# Substitutions in a minibinder against a HEPN domain-containing protein

The target was a HEPN domain-containing protein.

Target sequence: MKKNREEALRWLDQAEYDLESAKRNYENEIYAYACFMCEQSAQKTLKAYLYFKGERYIWEHSIQKLVEKCKNYDEEITKFLTTGAILDKYYLTTRYPDAIAPPAVPYQSFTRKEAEEAIHLTSELFLFVKNKIIV

Starting binder sequence: GMSEEERQKQIAIFTSMYNILISEAEADIKQVEKILAKLGSSGDPELIKEYQEVMKELEADKAKLEALKAAL

The predicted pose of the binder on its target:
Amino acid sequence: MKKNREEALRWLDQAEYDLESAKRNYENEIYAYACFMCEQSAQKTLKAYLYFKGERYIWEHSIQKLVEKCKNYDEEITKFLTTGAILDKYYLTTRYPDAIAPPAVPYQSFTRKEAEEAIHLTSELFLFVKNKIIV
Amino acid sequence: GMSEEERQKQIAIFTSMYNILISEAEADIKQVEKILAKLGSSGDPELIKEYQEVMKELEADKAKLEALKAAL
């Protein structure tokens, strides 16, 4: 119980760092990195929750699938399934840039609106999980 | 369109993103190696097969990320 909480807090600290990095990059108009760091933050946030519940060796990278896994412990988290689908796009776009027609490069497809949404959704998820662990 | 200075900035950004993903794949590979070593003398055959498939996927993902990074 205390060991699980300590592990979860370490992952939450990493998730918070990534979210703050996303916000800094957004303010500097580096929207590709902002979206990427939101995906990283959300992934670590959900892993923190699962470690808090005693899970180990979490290989899943999909935010939507991680939310499905968390659902087994807390049905309220299912409100973030759409968040997961949105943020998963940024993992796939980074790994599969072929979706962007030449001569454009992946970083030209990210908009201010996308980064703003990613930060908002990730912040909501982070606060939700933080409140479950720190209460 | 893009200036050389801006192009180098974007290369640096994507290099950083690919490095993070490669490092994560390397960490996962190391973890799966430890699990397979632990299972190898008394392990469930279905579980060994499952982790061997995970290893194949991780190695392929790492190779793809390295190729994407090299193409920058």

All structures and effects on binding described here were predicted by computation, not measured.

Trial 1. The substitution p.Leu65His, in the binder's second helix, increased predicted affinity. The starting design could not be placed reliably on the target, whereas the variant docked with His65 against target Thr93. A partly polar ring may have suited this hydroxyl-bearing neighbor better than leucine did. The variant became the parent, the design on which further trials were built.

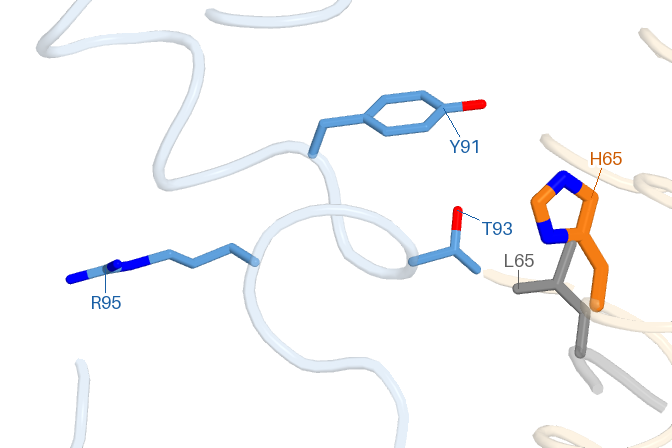
Binder p.Leu65His near target Tyr91, Thr93 and Arg95, with the old side chain in gray, the new one in orange and target residues in blue. These views use one predicted model apiece and draw its polar contacts as dashes; the description keeps to bonds found in a majority of the models.

Trial 2. The first-helix pair p.Ile20Leu/p.Ile35Met was predicted to bind worse. Ile20 had rested against target Tyr33 and Phe36, and Ile35 against target Tyr57, but the variant had no dependable binding position. Both replacements were hydrophobic, so side-chain shape probably mattered at one or both sites. The parent was retained.

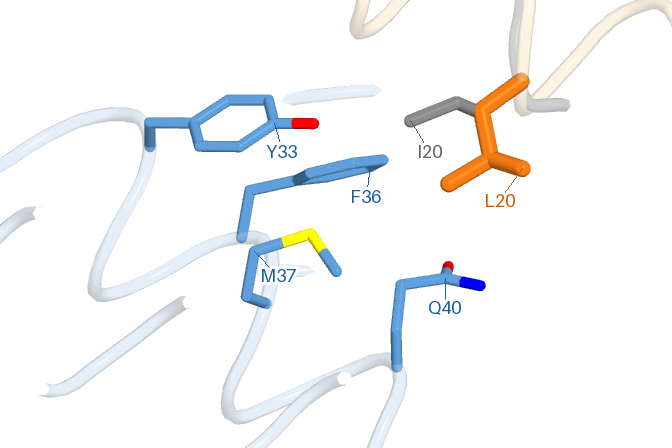
Binder p.Ile20Leu near target Tyr33, Phe36 and Gln40.

Trial 3. With p.Phe14Leu/p.Leu21Glu, predicted affinity fell sharply, and the pair was discarded. In the first helix, Phe14 had touched target Ala32, Leu92 and Pro106, while Leu21 had lain against target Phe36, Tyr91 and Leu92. The docking became uncertain. Removing an aromatic ring or putting a carboxylate among nonpolar groups could each have been responsible.

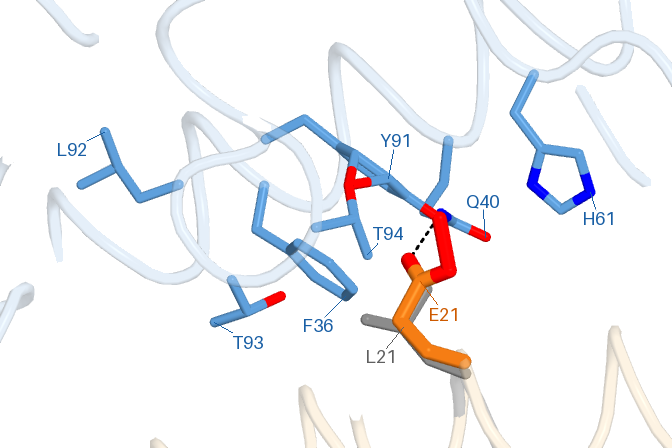
Binder p.Leu21Glu near target Phe36, Tyr91 and Leu92.

Trial 4. The single substitution p.Gln31Met was predicted to be highly deleterious. Gln31, in the first helix, had leaned on target Tyr57, and with methionine no convincing complex was obtained. Methionine usually suits aromatic neighbors, so this contact did not explain the result, although a polar tip may have been preferred here. Gln31 stayed.

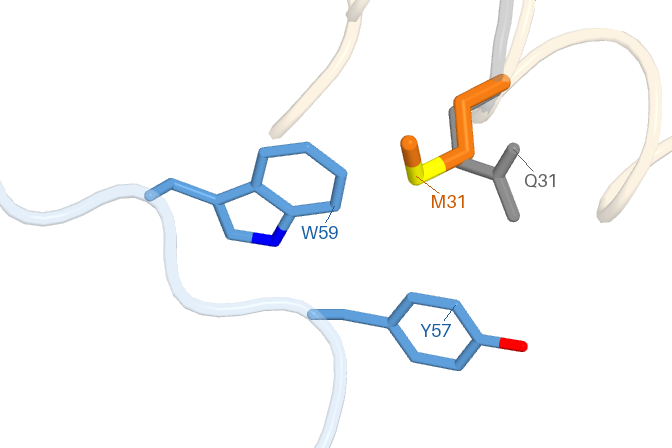
Binder p.Gln31Met, laid onto the parent's pose, beside target Tyr57 and Trp59.

Trial 5. Combining p.Ile13Met/p.Leu21Glu gave much lower predicted affinity. Ile13, in the first helix, had met target Ile30 and Tyr33, and Leu21 had covered target Phe36, Tyr91 and Leu92. The variant could not be positioned with confidence and was dropped. Glu21 had now appeared in both this setback and trial 3, suggesting a cost for burying its charge, but neither trial isolated it.

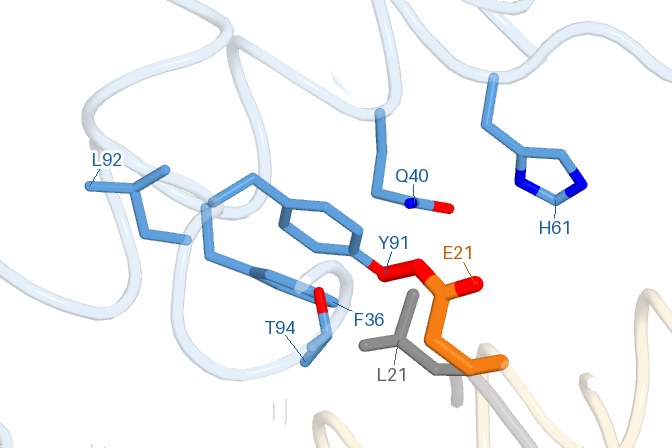
Binder p.Leu21Glu among target Phe36, His61, Tyr91 and Leu92.

Trial 6. The pair p.Val32Ala/p.Leu68Arg was predicted to be advantageous. In the first helix, Ala32 only grazed target Trp59, which valine had contacted more fully. In the second, Leu68 had touched target Thr93 and Pro97. Arg68 kept the Thr93 contact, hydrogen-bonded to the backbone of target Tyr96 and formed a salt bridge with target Asp98. Binder Lys64 also paired with Asp98, while His65 left Thr93. The new polar contacts may have helped, but the substitutions were not separated. Both entered the parent.

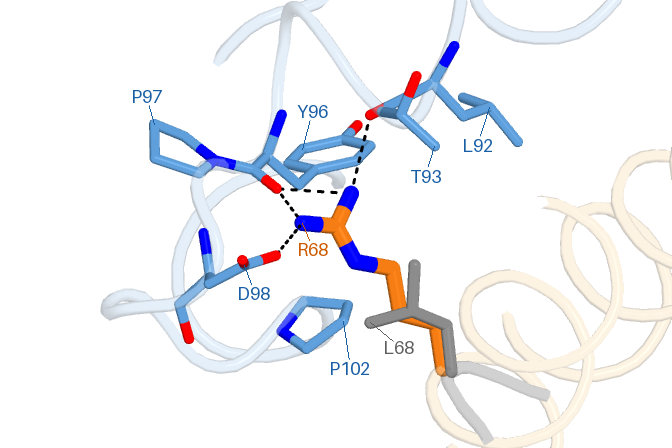
Binder p.Leu68Arg near target Thr93, Tyr96, Pro97 and Asp98.

Trial 7. Predicted affinity decreased steeply with p.Glu24Pro/p.Leu72Phe. Glu24 had formed a salt bridge with target Lys44, and the terminal Leu72 had only brushed target Pro103 and Tyr107. No reliable complex remained. Proline lacks both the charge and the backbone amide hydrogen of glutamate and could have distorted the first helix, though a contribution from Phe72 was not excluded. Neither was kept.

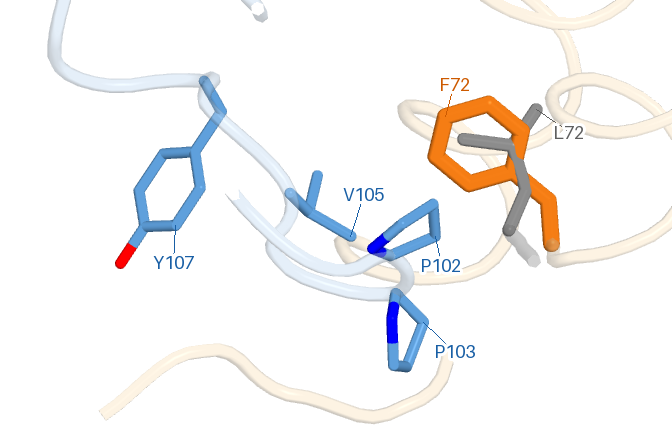
Binder p.Leu72Phe near target Pro102, Pro103 and Tyr107.

Trial 8. The variant p.Gln31Tyr/p.Lys64Phe was predicted to bind far worse than the parent. Gln31 had lain against target Tyr57 and Trp59, and Lys64, in the second helix, had formed its salt bridge with target Asp98. With the aromatic replacements, the binder's placement became doubtful. Crowding at position 31 or loss of charge pairing at position 64 offered plausible explanations. The parent stood.

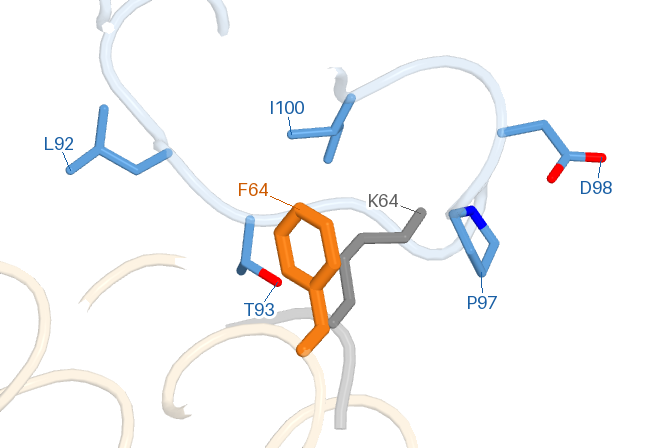
Binder p.Lys64Phe near target Thr93, Pro97 and Asp98.

Trial 9. Together, p.Phe14Met/p.Glu24Pro were predicted to be severely damaging. In this parent, Phe14 sat among target Ala32, Tyr96, Pro106 and Tyr107, and Glu24 paired with target Lys44. The variant lacked a trustworthy docking and was rejected. It had lost a ring and a charged partner while gaining a helix breaker, and any of these could have mattered.

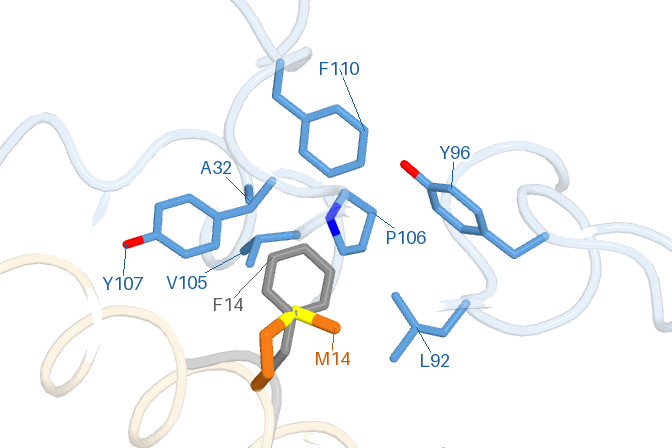
Binder p.Phe14Met near target Ala32, Tyr96, Pro106 and Tyr107.

Trial 10. For p.Phe14Ala/p.Val54Thr, predicted affinity was much lower. Alanine could hardly have filled the space that Phe14 occupied between target Ala32, Tyr96, Pro106 and Tyr107. In the second helix, threonine put a hydroxyl where Val54 had offered a nonpolar surface to target Trp59. The predicted complex was unreliable, the two effects could not be separated, and the parent was unchanged.

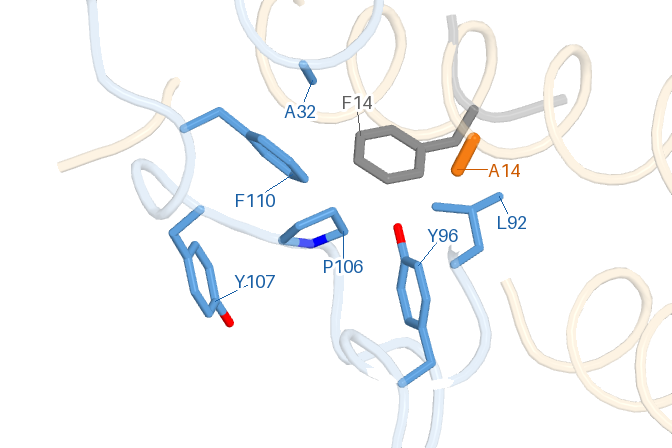
Binder p.Phe14Ala near target Ala32, Tyr96, Pro106 and Tyr107.

Trial 11. On its own, p.Phe14Met caused a large decrease in predicted affinity. The contacts of Phe14 with target Ala32, Tyr96, Pro106 and Tyr107 gave way to an uncertain docking, so methionine was damaging even without the proline of trial 9. The site apparently needed a broad, rigid ring as well as hydrophobicity, in keeping with the variants that carried leucine or alanine there. Phe14 was retained.

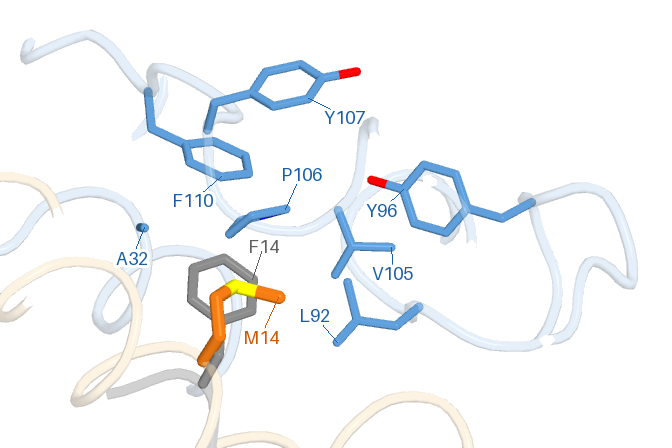
Binder p.Phe14Met among target Ala32, Leu92, Tyr96, Pro106, Tyr107 and Phe110.

Trial 12. The substitution p.Met17Gly was predicted to be strongly deleterious and was not adopted. Met17 had reached from the first helix into a hydrophobic patch formed by target Ala32, Tyr33, Phe36 and Leu92. Without it, the binder found no well-defined position. Glycine presumably left the patch uncovered and may also have loosened the helix.

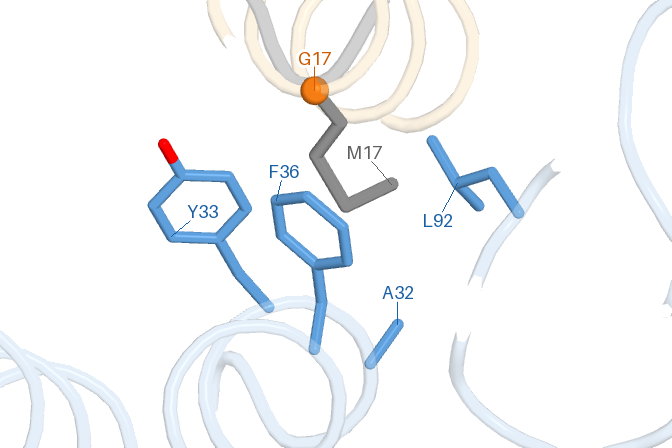
Binder p.Met17Gly facing target Ala32, Tyr33, Phe36 and Leu92.

Trial 13. Predicted binding was also far worse with p.Met17His/p.Val54Ala, which could not be docked reliably. Histidine offered a rigid, polar ring to target Ala32, Tyr33, Phe36 and Leu92, where flexible, nonpolar methionine had fitted. Alanine shortened the side chain that had met target Trp59. The result agreed with a need for nonpolar bulk at position 17, without isolating it. The parent remained in place.

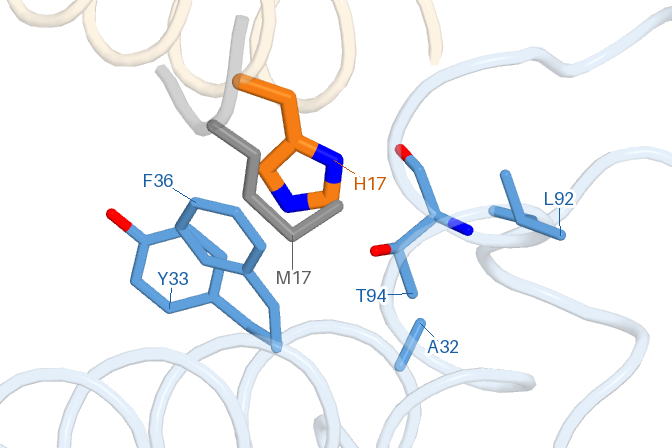
Binder p.Met17His facing target Ala32, Tyr33, Phe36 and Leu92.

Trial 14. In the second helix, p.Leu58Lys/p.Asp61Leu raised predicted affinity. Like leucine, Lys58 lay against target Trp59, but it also hydrogen-bonded to that residue's backbone. Asp61 had skimmed target His61, and Leu61 lightly touched both that histidine and target Tyr91. Elsewhere, binder Tyr51 gained contact with Trp59, and His65 settled against Tyr91 with a hydrogen bond. Lysine's nonpolar stem and polar tip seemed well matched to its site, although removing the aspartate's charge may also have helped. Both substitutions were carried forward.

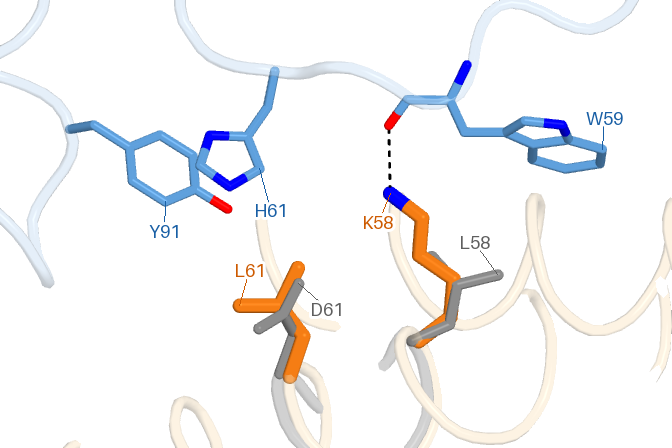
Binder p.Leu58Lys/p.Asp61Leu near target Trp59, His61 and Tyr91.

Trial 15. The first-helix substitution p.Gln10Met was predicted to be neutral. Gln10 had contacted target Tyr107, whereas Met10 turned to target Val105. Binder Arg7 and Ile11 also reached Val105, and Phe14 gained contact with target Leu92. The added contacts brought no evident advantage, perhaps because they only offset the one lost. The parent kept Gln10.

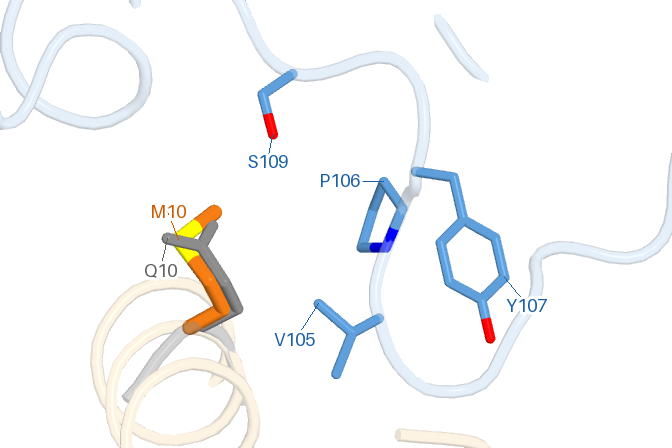
Binder p.Gln10Met near target Val105, Pro106 and Tyr107.

Trial 16. The second-helix pair p.Tyr51His/p.Arg68Gly was predicted to be beneficial. His51 made only slight contact with target Trp59, against which tyrosine had rested. Arg68 had touched target Thr93 and Tyr96, hydrogen-bonded to the backbone of Tyr96 and Pro97, and paired with Asp98, whereas Gly68 made no lasting contact. Meanwhile, binder Phe14 gained contact with target Tyr107, and His65 with Thr93. The local losses did not explain the improvement, though smaller side chains may have let the binder settle better. Arginine's polar network was evidently dispensable in this setting. This variant became the parent.

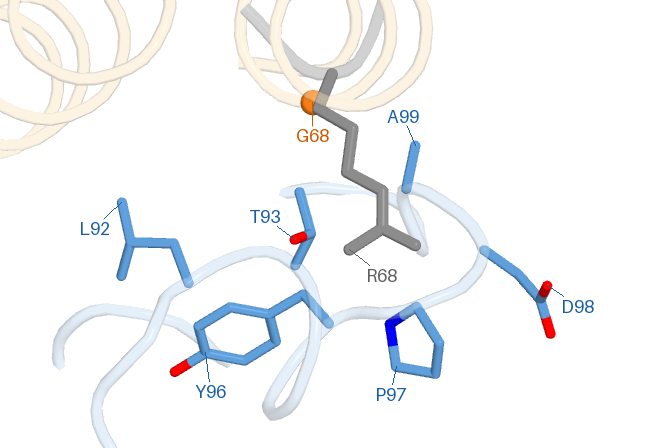
Binder p.Arg68Gly near target Thr93, Tyr96, Pro97 and Asp98.

Trial 17. With p.Glu24Lys/p.Leu61Phe, predicted affinity was far lower. Glu24 had by now only grazed target Gln40 and Lys44. Lys24 hydrogen-bonded to target Gln43 but came close to the like charge of target Lys47. Phe61 pressed against target Tyr91, replacing leucine's light contacts with target His61, Tyr91 and Thr93. The binder shifted, and its Leu72 reached target Pro102, but Met2 lost target Tyr107 and Phe14 lost target Ala32 and Phe110. Repulsion, added bulk or both may have displaced it. The pair was discarded.

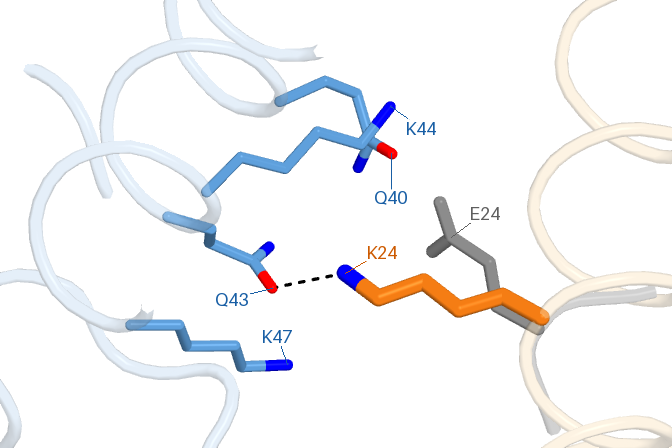
Binder p.Glu24Lys near target Gln40, Gln43, Lys44 and Lys47.

Trial 18. The pair p.Glu24Asp/p.Gln31Lys was predicted to be tolerated, with essentially no change in affinity. Asp24 kept the negative charge and a faint contact with target Gln40, but no longer reached target Lys44. Lys31 lay against target Tyr57 and Trp59, as glutamine had. A long side chain with a polar end seemed acceptable there, in contrast to the methionine tried in an earlier parent. Neither substitution was adopted.

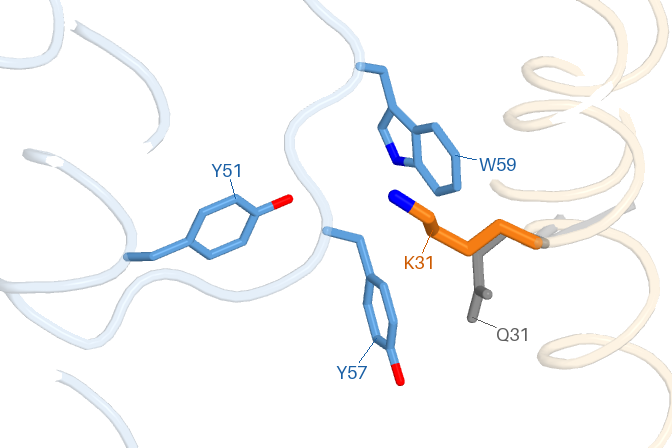
Binder p.Gln31Lys beside target Tyr57 and Trp59.

Trial 19. Predicted affinity was about the same with p.Thr15Ser/p.Gln31Lys. Neither threonine nor serine at position 15, in the first helix, made steady contact with the target. Lys31 stayed against target Trp59 but lost glutamine's contact with target Tyr57. This again suggested that lysine could stand in for glutamine without advantage, and the parent was kept.

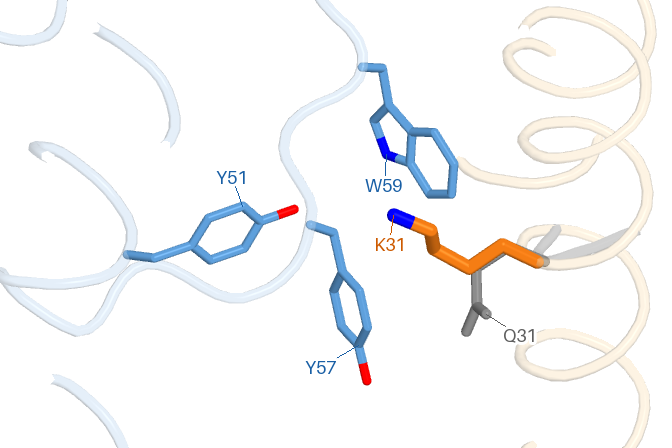
Binder p.Gln31Lys near target Tyr51, Tyr57 and Trp59.

The best design was that of trial 16, which differed from the start by p.Val32Ala/p.Tyr51His/p.Leu58Lys/p.Asp61Leu/p.Leu65His/p.Leu68Gly. It was predicted to bind far better than the starting design, with a confidently modelled interface.

Final binder sequence: GMSEEERQKQIAIFTSMYNILISEAEADIKQAEKILAKLGSSGDPELIKEHQEVMKEKEALKAKHEAGKAAL

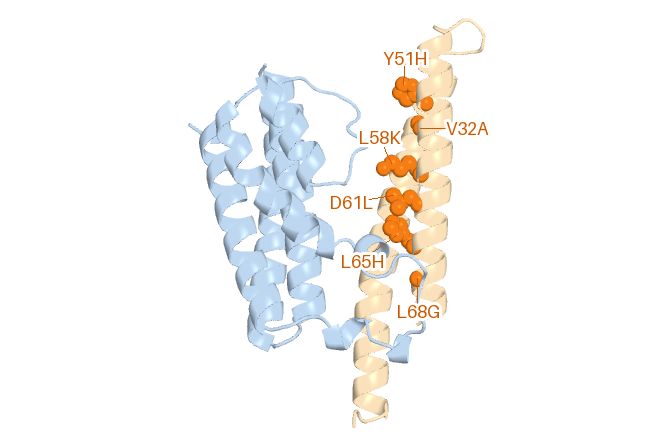
The final complex, with the target in pale blue, the binder in pale orange and the side chains that differ from the start as orange spheres.

The predictions favored a hydrophobic face on the binder's first helix. The clearest needs were an aromatic ring at position 14, against target Ala32, Pro106, Tyr107 and Phe110, and a long nonpolar side chain at position 17, against target Ala32, Tyr33, Phe36 and Leu92. Binder Ile13, Tyr18, Ile20 and Leu21 extended this face over target Ile30, Tyr33, Phe36, Tyr91 and Leu92, although none was tested alone.

Around target Tyr57 and Trp59, the predictions favored binder Ile35 and Val54 together with side chains that combined a nonpolar stem and a polar end: glutamine or lysine at position 31, and lysine at position 58, which reached the Trp59 backbone. Histidine was favored over leucine at position 65, where it met target Thr93 and hydrogen-bonded to Tyr91. A salt bridge to target Asp98 was not required.

The predictions argued against replacing Phe14 with a nonaromatic residue, removing the Met17 side chain or placing methionine at position 31. On the weaker evidence of paired substitutions, they also disfavored a charge at position 21, proline or lysine in place of an acidic residue at position 24, and aromatic rings at positions 31, 61 and 64.